# Side-chain edits in a minibinder against a conserved domain protein

The target was a conserved domain protein from the Terrabacteria group.

Target sequence: MMWVIRAGQNSGFYDKYLRTSRVYIPWDGYKFDLSSIKERADFRAVVEKEKKMDNRTSVSNWAGQLFTFTQEIQTGDYVLIPSKGSRNYCLAKITGAYSFDEKEPDKLYHSRPIEILLKDIPRDIFSQSVIYSLGAFRTIFRAKHEDEIMNTIKKWKEAHR

Starting minibinder sequence: GLSKIERLFIAFAKNPDDFELLMETAEELYKQGGYDPEELKEYSEEEIRENVEDFVEEFLESQ

Backbone model:
């Protein structure tokens, strides 16, 4: 399984994710452990309480992303982390479970450990359909075209050692 | 020639306050990404605008 996890607005946390070898939920709030919440529907109440959302559809979207990060992503899954400014990606592998740390700097309380596999993957090596599929209007989502993405990366890596 | 999505990027850049154009551009982005445009109902206008503007800016910088 392959996921996309953006490193906050304008990839502002990108260097932190790589430096710490962790991916985070980059949103402010939710200063409590989410690991005991097992159902997507229960995350709706969490979002409603925390964000004061004025749109039930937006609540469902945010709830789904919290559920994905905490419950759906598994150890061994791949993650693409975009760097907006550099127009490239980092490919990583999830190496452990979700954890909560209320003392984490930058209010990045929620994280999972990763192993960085390859950095500086140029955005322009991917097909246009892949590029648009990586542009969903979400912070945390399942990547489409995993096999094509992996094959493209492998070919690029071989051509550049 | 310019693709449909590229024409929409240019049109939106010239008329950024046109809500129907914003939504048409977002729908085409979702179609091109392999998503159902009905998913756009899950987002606020501000979320949609921010993401469309990101793609438009990237396109314009590449010209």
């Amino acid at each position: 399984m392959m996921w996309v996890i953006r490193a906050g607005q304008n990839s502002g946390f990108y260097d932190k994710y790589l430096r710490t070898s962790r991916v985070y939920i980059p949103w402010d709030g939710y200063k409590f452990d989410l690991s005991s919440i097992k159902e997507r529907a229960d995350f709706r109440a969490v979002v409603e309480k925390e964000k004061k959302m004025d749109n039930r559809t937006s609540v469902s979207n945010w709830a789904g992303q919290l559920f994905t990060f905490t419950q759906e992503i598994q150890t061994g899954d791949y993650v693409l982390i975009p760097s907006k400014g550099s127009r490239n990606y980092c490919l990583a592998k999830i190496t452990g479970a979700y954890s909560f740390d209320e003392k984490e700097p930058d209010k990045l309380y929620h994280s999972r450990p990763i192993e960085i596999l390859l950095k500086d993957i140029p955005r322009d090596i991917f097909s246009q359909s892949v590029i648009y599929s990586l542009g969903a209007f979400r912070t945390i989502f399942r990547a489409k075209h995993e096999d094509e993405i992996m094959n493209t990366i492998k070919k690029w890596k071989e051509a550049h050692r | 020639g310019l693709s449909k999505i590229e024409r929409l990027f240019i049109a939106f850049a010239k008329n950024p306050d046109d809500f129907e154009l914003l939504m048409e551009t977002a729908e085409e982005l979702y179609k091109q990404g392999g998503y159902d445009p009905e998913e756009l109902k899950e987002y606020s206008e501000e979320e949609i605008r921010e993401n469309v503007e990101d793609f438009v800016e990237e396109f314009l910088e590449s010209q």

All structures and all effects on binding described here were computed, and none was measured.

## The target's Phe137 and the surrounding surface

The first step was N51F, and what this edit did, in essence, was reduce predicted binding relative to the parent, the best design so far. Asn51, in the binder's fourth helix, had rested against the target's Phe137. Pairing two aromatic rings can be favorable, but the variant could not be placed reliably on the target, so the larger side chain may have lacked room. Asn51 was retained.

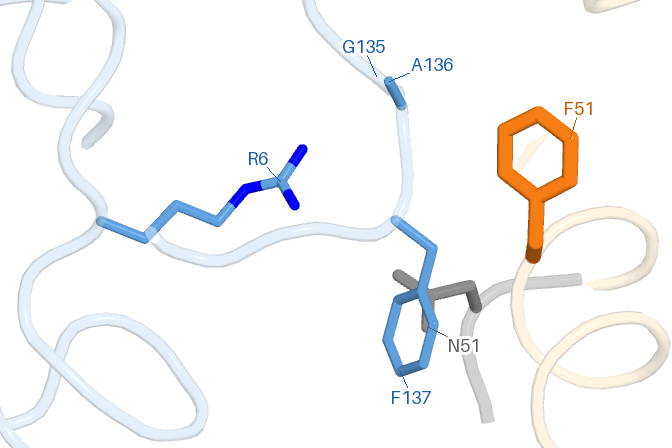
The N51F edit near the target's Gly135, Ala136 and Phe137, with the old side chain in gray, the new one in orange and target residues in blue. In every panel, a dashed line is a polar contact in that particular model; the text follows the consensus of the predictions, so the two can differ.

For the Y35K variant, the interface was predicted to bind far worse. The binder's loop residue Tyr35 had formed a hydrogen bond to the backbone of the target's Ser133 while lying against Ser133, Ala136 and Lys144. No dependable complex emerged with lysine, which lacks the flat ring and might also have been repelled by the target's Lys144. The edit was discarded.

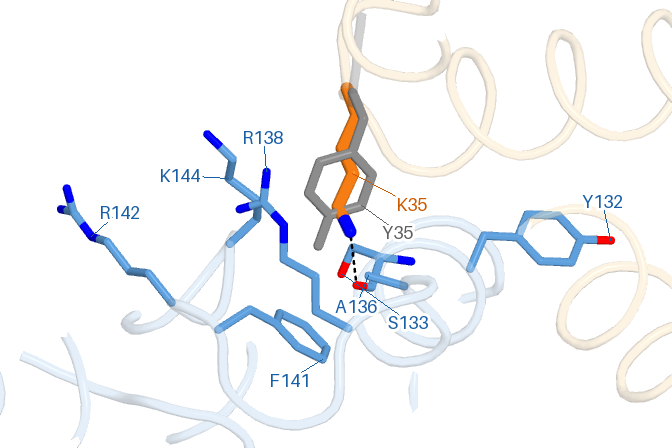
The Y35K edit, shown with target residues including Ser133, Ala136 and Lys144.

Taken alone, E58M gave a variant expected to bind less tightly than the parent. Glu58, in the binder's fourth helix, had leaned on the target's Arg123 and formed a salt bridge with it. Methionine has similar reach but no charge, and was perhaps a poor match for this polar surface. Its own contacts remained uncertain, and the parent was unchanged.

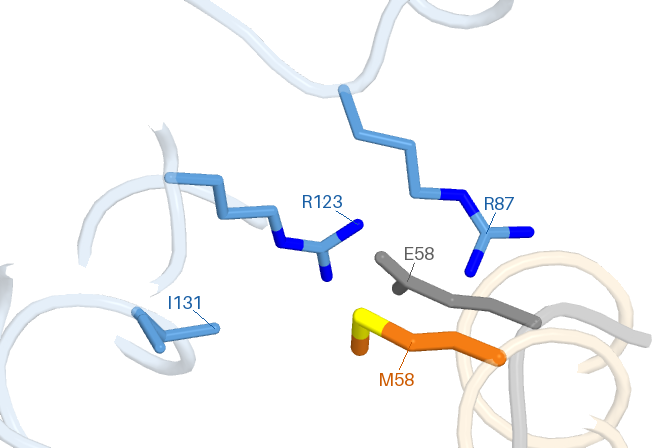
The E58M edit beside the target's Arg87, Arg123 and Ile131.

Introducing I48Y lowered predicted binding. Ile48, about a helical turn from Asn51 on the binder, had supplied a nonpolar surface for the target's Phe137. The variant's position on the target was not established, but tyrosine is longer and ends in a hydroxyl group, and either feature could have disturbed the fit around that ring. Isoleucine stayed.

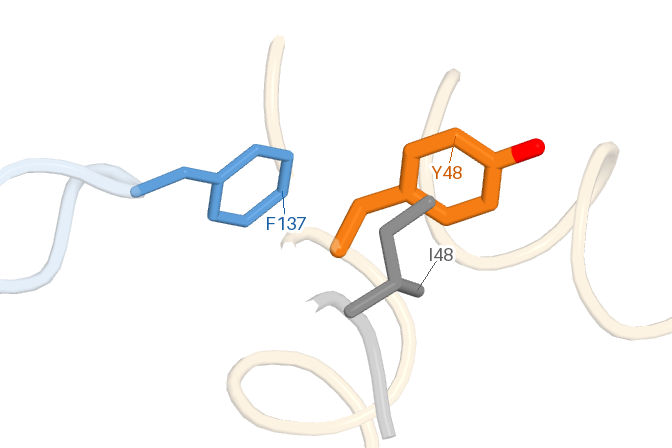
The I48Y edit next to the target's Phe137.

What S44L did was reduce modelled binding sharply. Ser44, in the loop before the binder's fourth helix, had only grazed the target's Ser58, and the variant yielded no trustworthy arrangement, so the contacts did not explain the loss. Serine often caps the start of a helix, a role that leucine cannot fill, which suggests a possible effect on the binder's own shape. The edit was dropped.

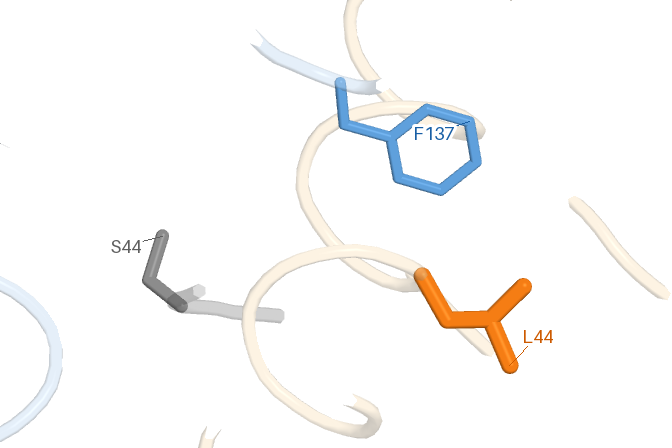
The S44L variant overlaid on the parent's pose, with the target's Phe137.

## Contacts with the target's Arg138 and Tyr132

For the Y43F variant, the interface was predicted to bind better. The binder's loop residue Tyr43 had sat against the target's Asn61, Phe137 and Arg138, and Phe43 kept the same neighbors. The ring therefore seemed to be the useful part. The hydroxyl had made no hydrogen bond to the target, and removing it may have spared the cost of partly burying a polar group. This variant became the parent.

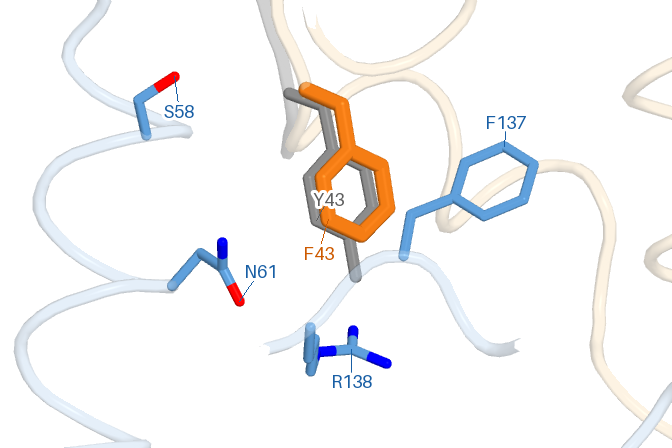
The Y43F edit among the target's Ser58, Asn61, Phe137 and Arg138.

As the only change to the new parent, E39M was expected to make binding much weaker. Glu39, in the binder's third helix, had formed a salt bridge with the target's Arg138, whereas Met39 made only glancing contact with it. Loss of the charge pair was the likely cause, since a neutral chain of similar length offered little in exchange. Glu39 was kept.

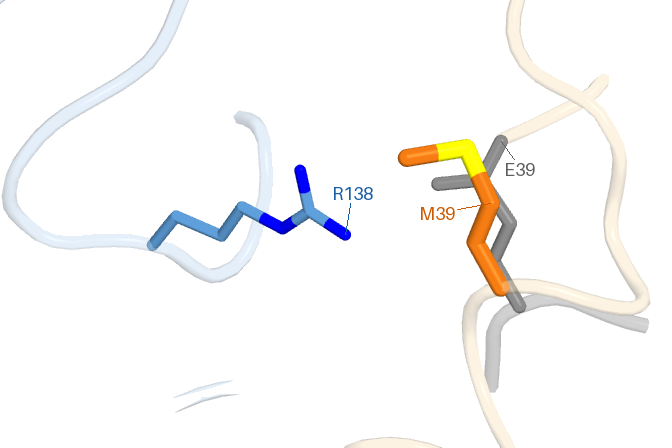
The E39M edit beside the target's Arg138.

Introducing Q32N raised predicted binding. Gln32, in the binder's second helix, had lain against the target's Tyr132, and Asn32 did likewise, so the contacts gave no clear reason for the gain. Asparagine carries the same amide on a chain shorter by one methylene group, and may have settled against the ring with less loss of flexibility. The edit was carried forward alongside Y43F.

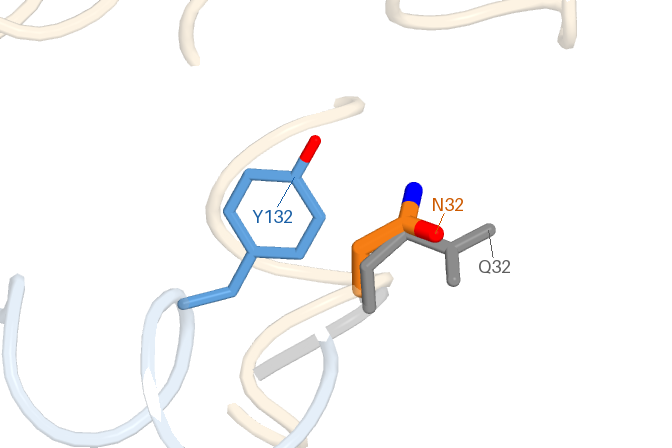
The Q32N edit next to the target's Tyr132.

## The target's Ser133 region and basic edge

What Y35N did, according to the prediction, was weaken binding greatly. Asparagine can form hydrogen bonds, but it was probably too short to reach the backbone of the target's Ser133 as the binder's Tyr35 had, or to cover the target's Ala136 and Lys144. The bound arrangement was uncertain. Because this replacement was neutral, charge repulsion could not account for both it and the lysine result. Tyrosine remained.

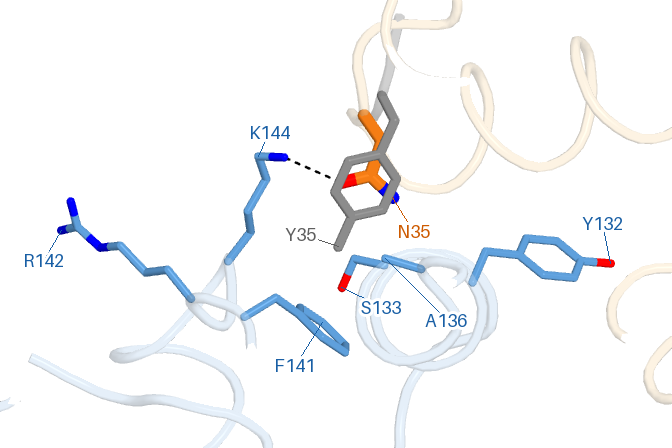
The Y35N edit, shown with the target's Tyr132, Ser133, Ala136 and Lys144.

For the Y35G variant, computed binding was again far worse, and no reliable complex was obtained. Glycine removed the side chain that had met the target's Ser133, Ala136 and Lys144, and may also have loosened the binder's loop. With charged, neutral polar and minimal replacements all faring badly, the simplest inference was that tyrosine's own contacts mattered, although these edits did not separate the ring from its hydroxyl. The parent stood.

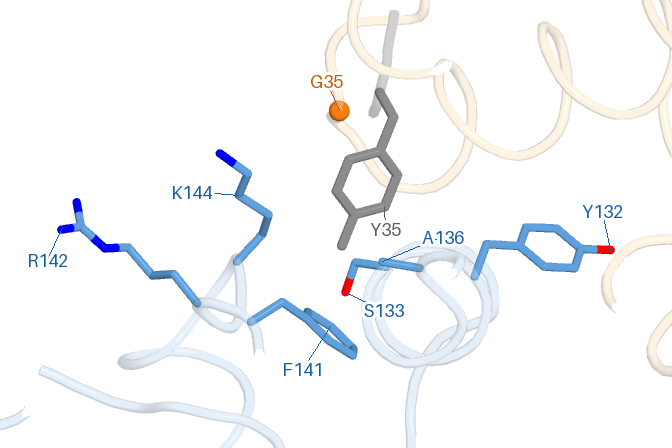
The Y35G edit in the neighborhood of the target's Ser133, Ala136 and Lys144.

Taken alone, E58R gave a variant predicted to bind about as tightly as the parent. The salt bridge from the binder's Glu58 to the target's Arg123 was lost; Arg58 instead lay along the target's Lys84, near the like charge of Arg87. The new contact may have offset these costs. Together with the methionine result, obtained on an earlier parent, this suggested that a long, charged side chain suited the site but that the salt bridge was dispensable. With no gain, Glu58 was retained.

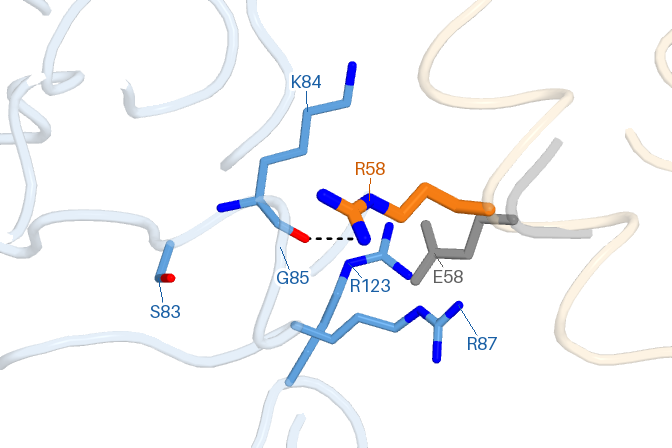
The E58R edit among the target's Lys84, Arg87 and Arg123.

## The target-facing sides of the binder's first three helices

Introducing G33T lowered predicted binding steeply. Gly33, in the binder's second helix, had been in marginal contact with the target's Ser129, Tyr132, Ser133 and Lys144. Such light contact might suggest a gap to fill, but the threonine variant could not be positioned with confidence. Glycine may have allowed a close approach, or a backbone conformation unfavorable for a branched residue. The edit was not adopted.

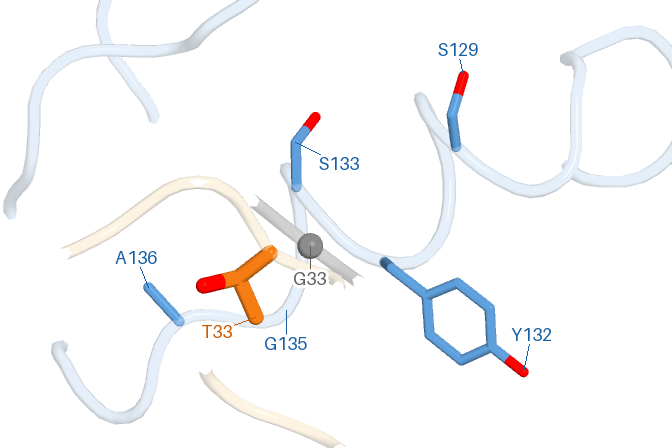
The G33T edit near the target's Ser129, Tyr132 and Ser133.

What A26V did was cut modelled binding by a large margin. Ala26, also in the binder's second helix, had presented its methyl group to the target's Phe137. Valine is more hydrophobic, but it is also bulkier and less favorable in a helix. Its contacts could not be determined, and crowding of the target's ring or of the binder's own core was a plausible explanation. Alanine stayed.

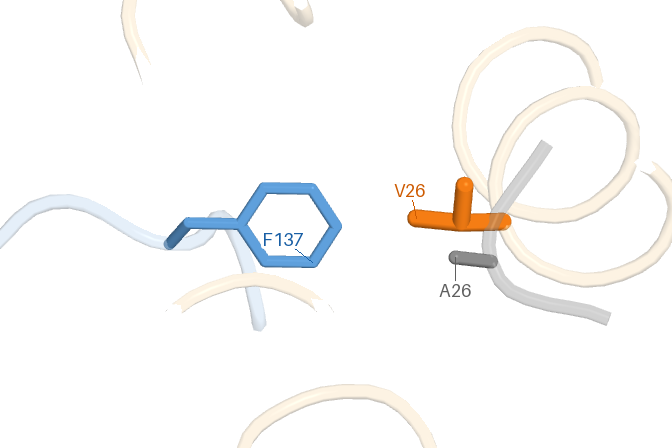
The A26V edit beside the target's Phe137.

For the E39Y variant, the interface was expected to bind far worse. Tyrosine could not reproduce the salt bridge between the binder's Glu39 and the target's Arg138. An aromatic ring can stack against arginine, but no credible complex appeared to support that alternative. Methionine and tyrosine had both removed the negative charge, which strengthened the inference that it mattered here. The edit was set aside.

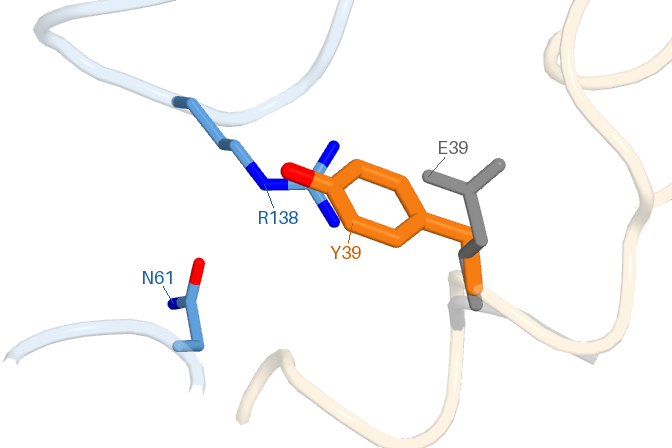
The E39Y variant overlaid on the parent's pose, with the target's Asn61 and Arg138.

On its own, I5W produced a variant predicted to bind much less tightly than the parent. Ile5, in the binder's first helix, had touched the target's Tyr132, as had the binder's Leu29, Asn32 and Phe55. The variant's placement was unresolved, but a bulky indole may have been hard to accommodate around a ring that was already well surrounded. Ile5 was kept.

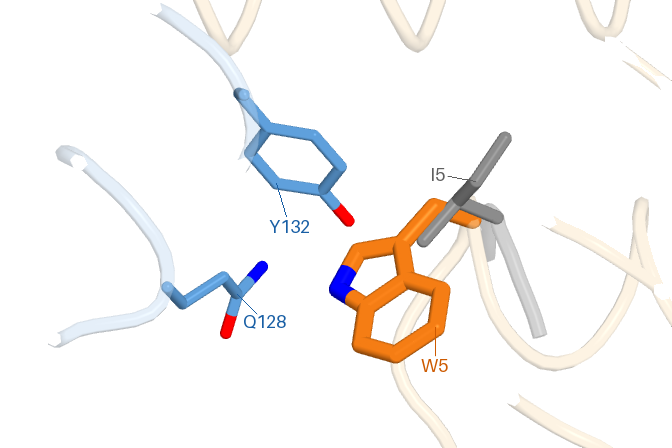
The I5W edit near the target's Gln128 and Tyr132.

## The target's Ser58, Asn61 and Arg138

Introducing E42Q raised computed binding. In the parent, Glu42 of the binder's third helix had made a hydrogen bond through its backbone to the target's Ser58, touched Asn61 and formed a salt bridge with Arg138. Gln42 preserved the Ser58 and Asn61 contacts and met Arg138 with a hydrogen bond instead. Since the binder's Glu39 already paired with that arginine, a neutral amide may have kept a polar contact while easing repulsion between neighboring acids. The variant became the parent.

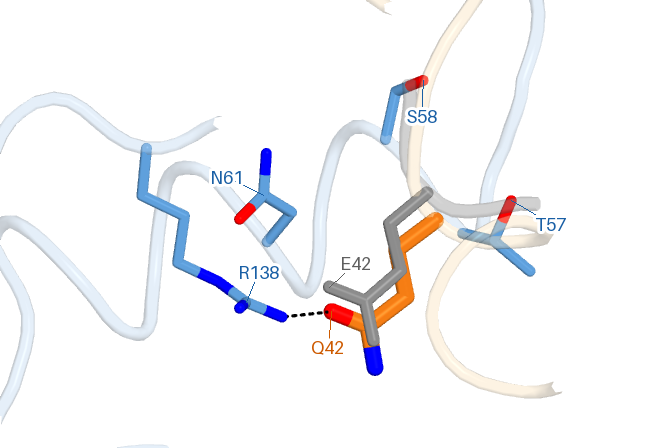
The E42Q edit among the target's Thr57, Ser58, Asn61 and Arg138.

What F43K did was reduce predicted binding severely. The binder's Phe43 had rested against the target's Asn61, Phe137 and Arg138, whereas the lysine variant had no well-defined binding mode. The edit removed the ring shared by tyrosine and phenylalanine and probably brought a positive charge close to the target's Arg138; either change could have contributed. Phe43 was retained.

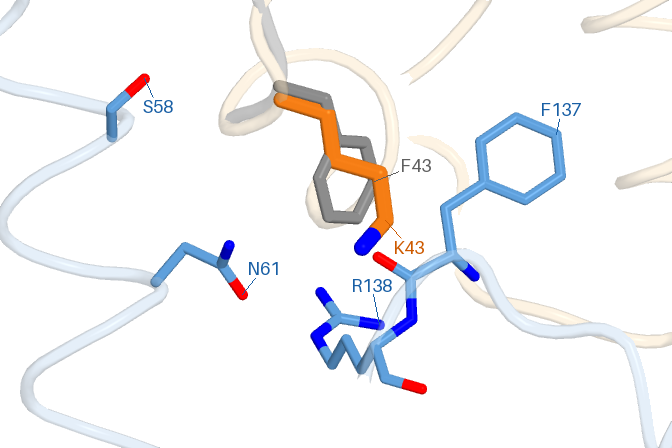
The F43K variant overlaid on the parent's pose, with the target's Ser58, Asn61, Phe137 and Arg138.

## The interface as a whole

The best design overall carried Q32N, E42Q and Y43F. It was predicted to bind far better than the starting design, and its interface was modelled with confidence.

Final minibinder sequence: GLSKIERLFIAFAKNPDDFELLMETAEELYKNGGYDPEELKQFSEEEIRENVEDFVEEFLESQ

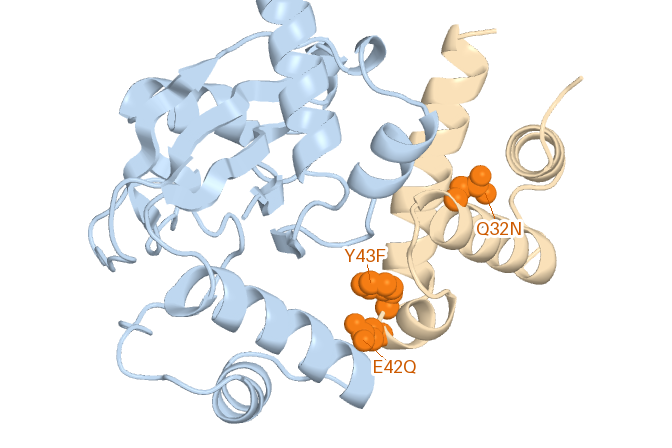
The whole final complex, with the target in pale blue, the binder in pale orange and the side chains that differ from the start as orange spheres.

The predictions favored a binder that fitted closely around the target's Phe137 and Tyr132. Phe137 was met by the binder's Ala26, Tyr30, Leu40, Phe43, Ile48 and Asn51, with Tyr30 also forming a hydrogen bond to its backbone, while Tyr132 was met by the binder's Ile5, Leu29, Asn32 and Phe55. Among the residues tried, binder position 43 did best with an aromatic ring lacking a hydroxyl, and position 32 with a short amide. Position 35 favored tyrosine, which combined surface contact with a hydrogen bond to the backbone of the target's Ser133.

Around these contacts, the predictions favored polar partners for the target's basic residues. Its Arg138 was best served by glutamate at binder position 39 and neutral glutamine at 42. The binder's Asp54, Glu58 and Glu61 paired with the target's Lys84, Arg123 and Arg87, respectively, although only position 58 was varied, and it tolerated arginine but fared worse with methionine.

The predictions disfavored large aromatic residues at binder positions 5, 48 and 51, lysine at 43, and the loss of Tyr35 or of the charge at 39. They also disfavored the bulkier replacements tried for the binder's Ala26, Gly33 and Ser44, even though the latter two had scarcely contacted the target. Every predicted gain came from a conservative edit that kept a residue's existing partners while adjusting its length, polarity or charge.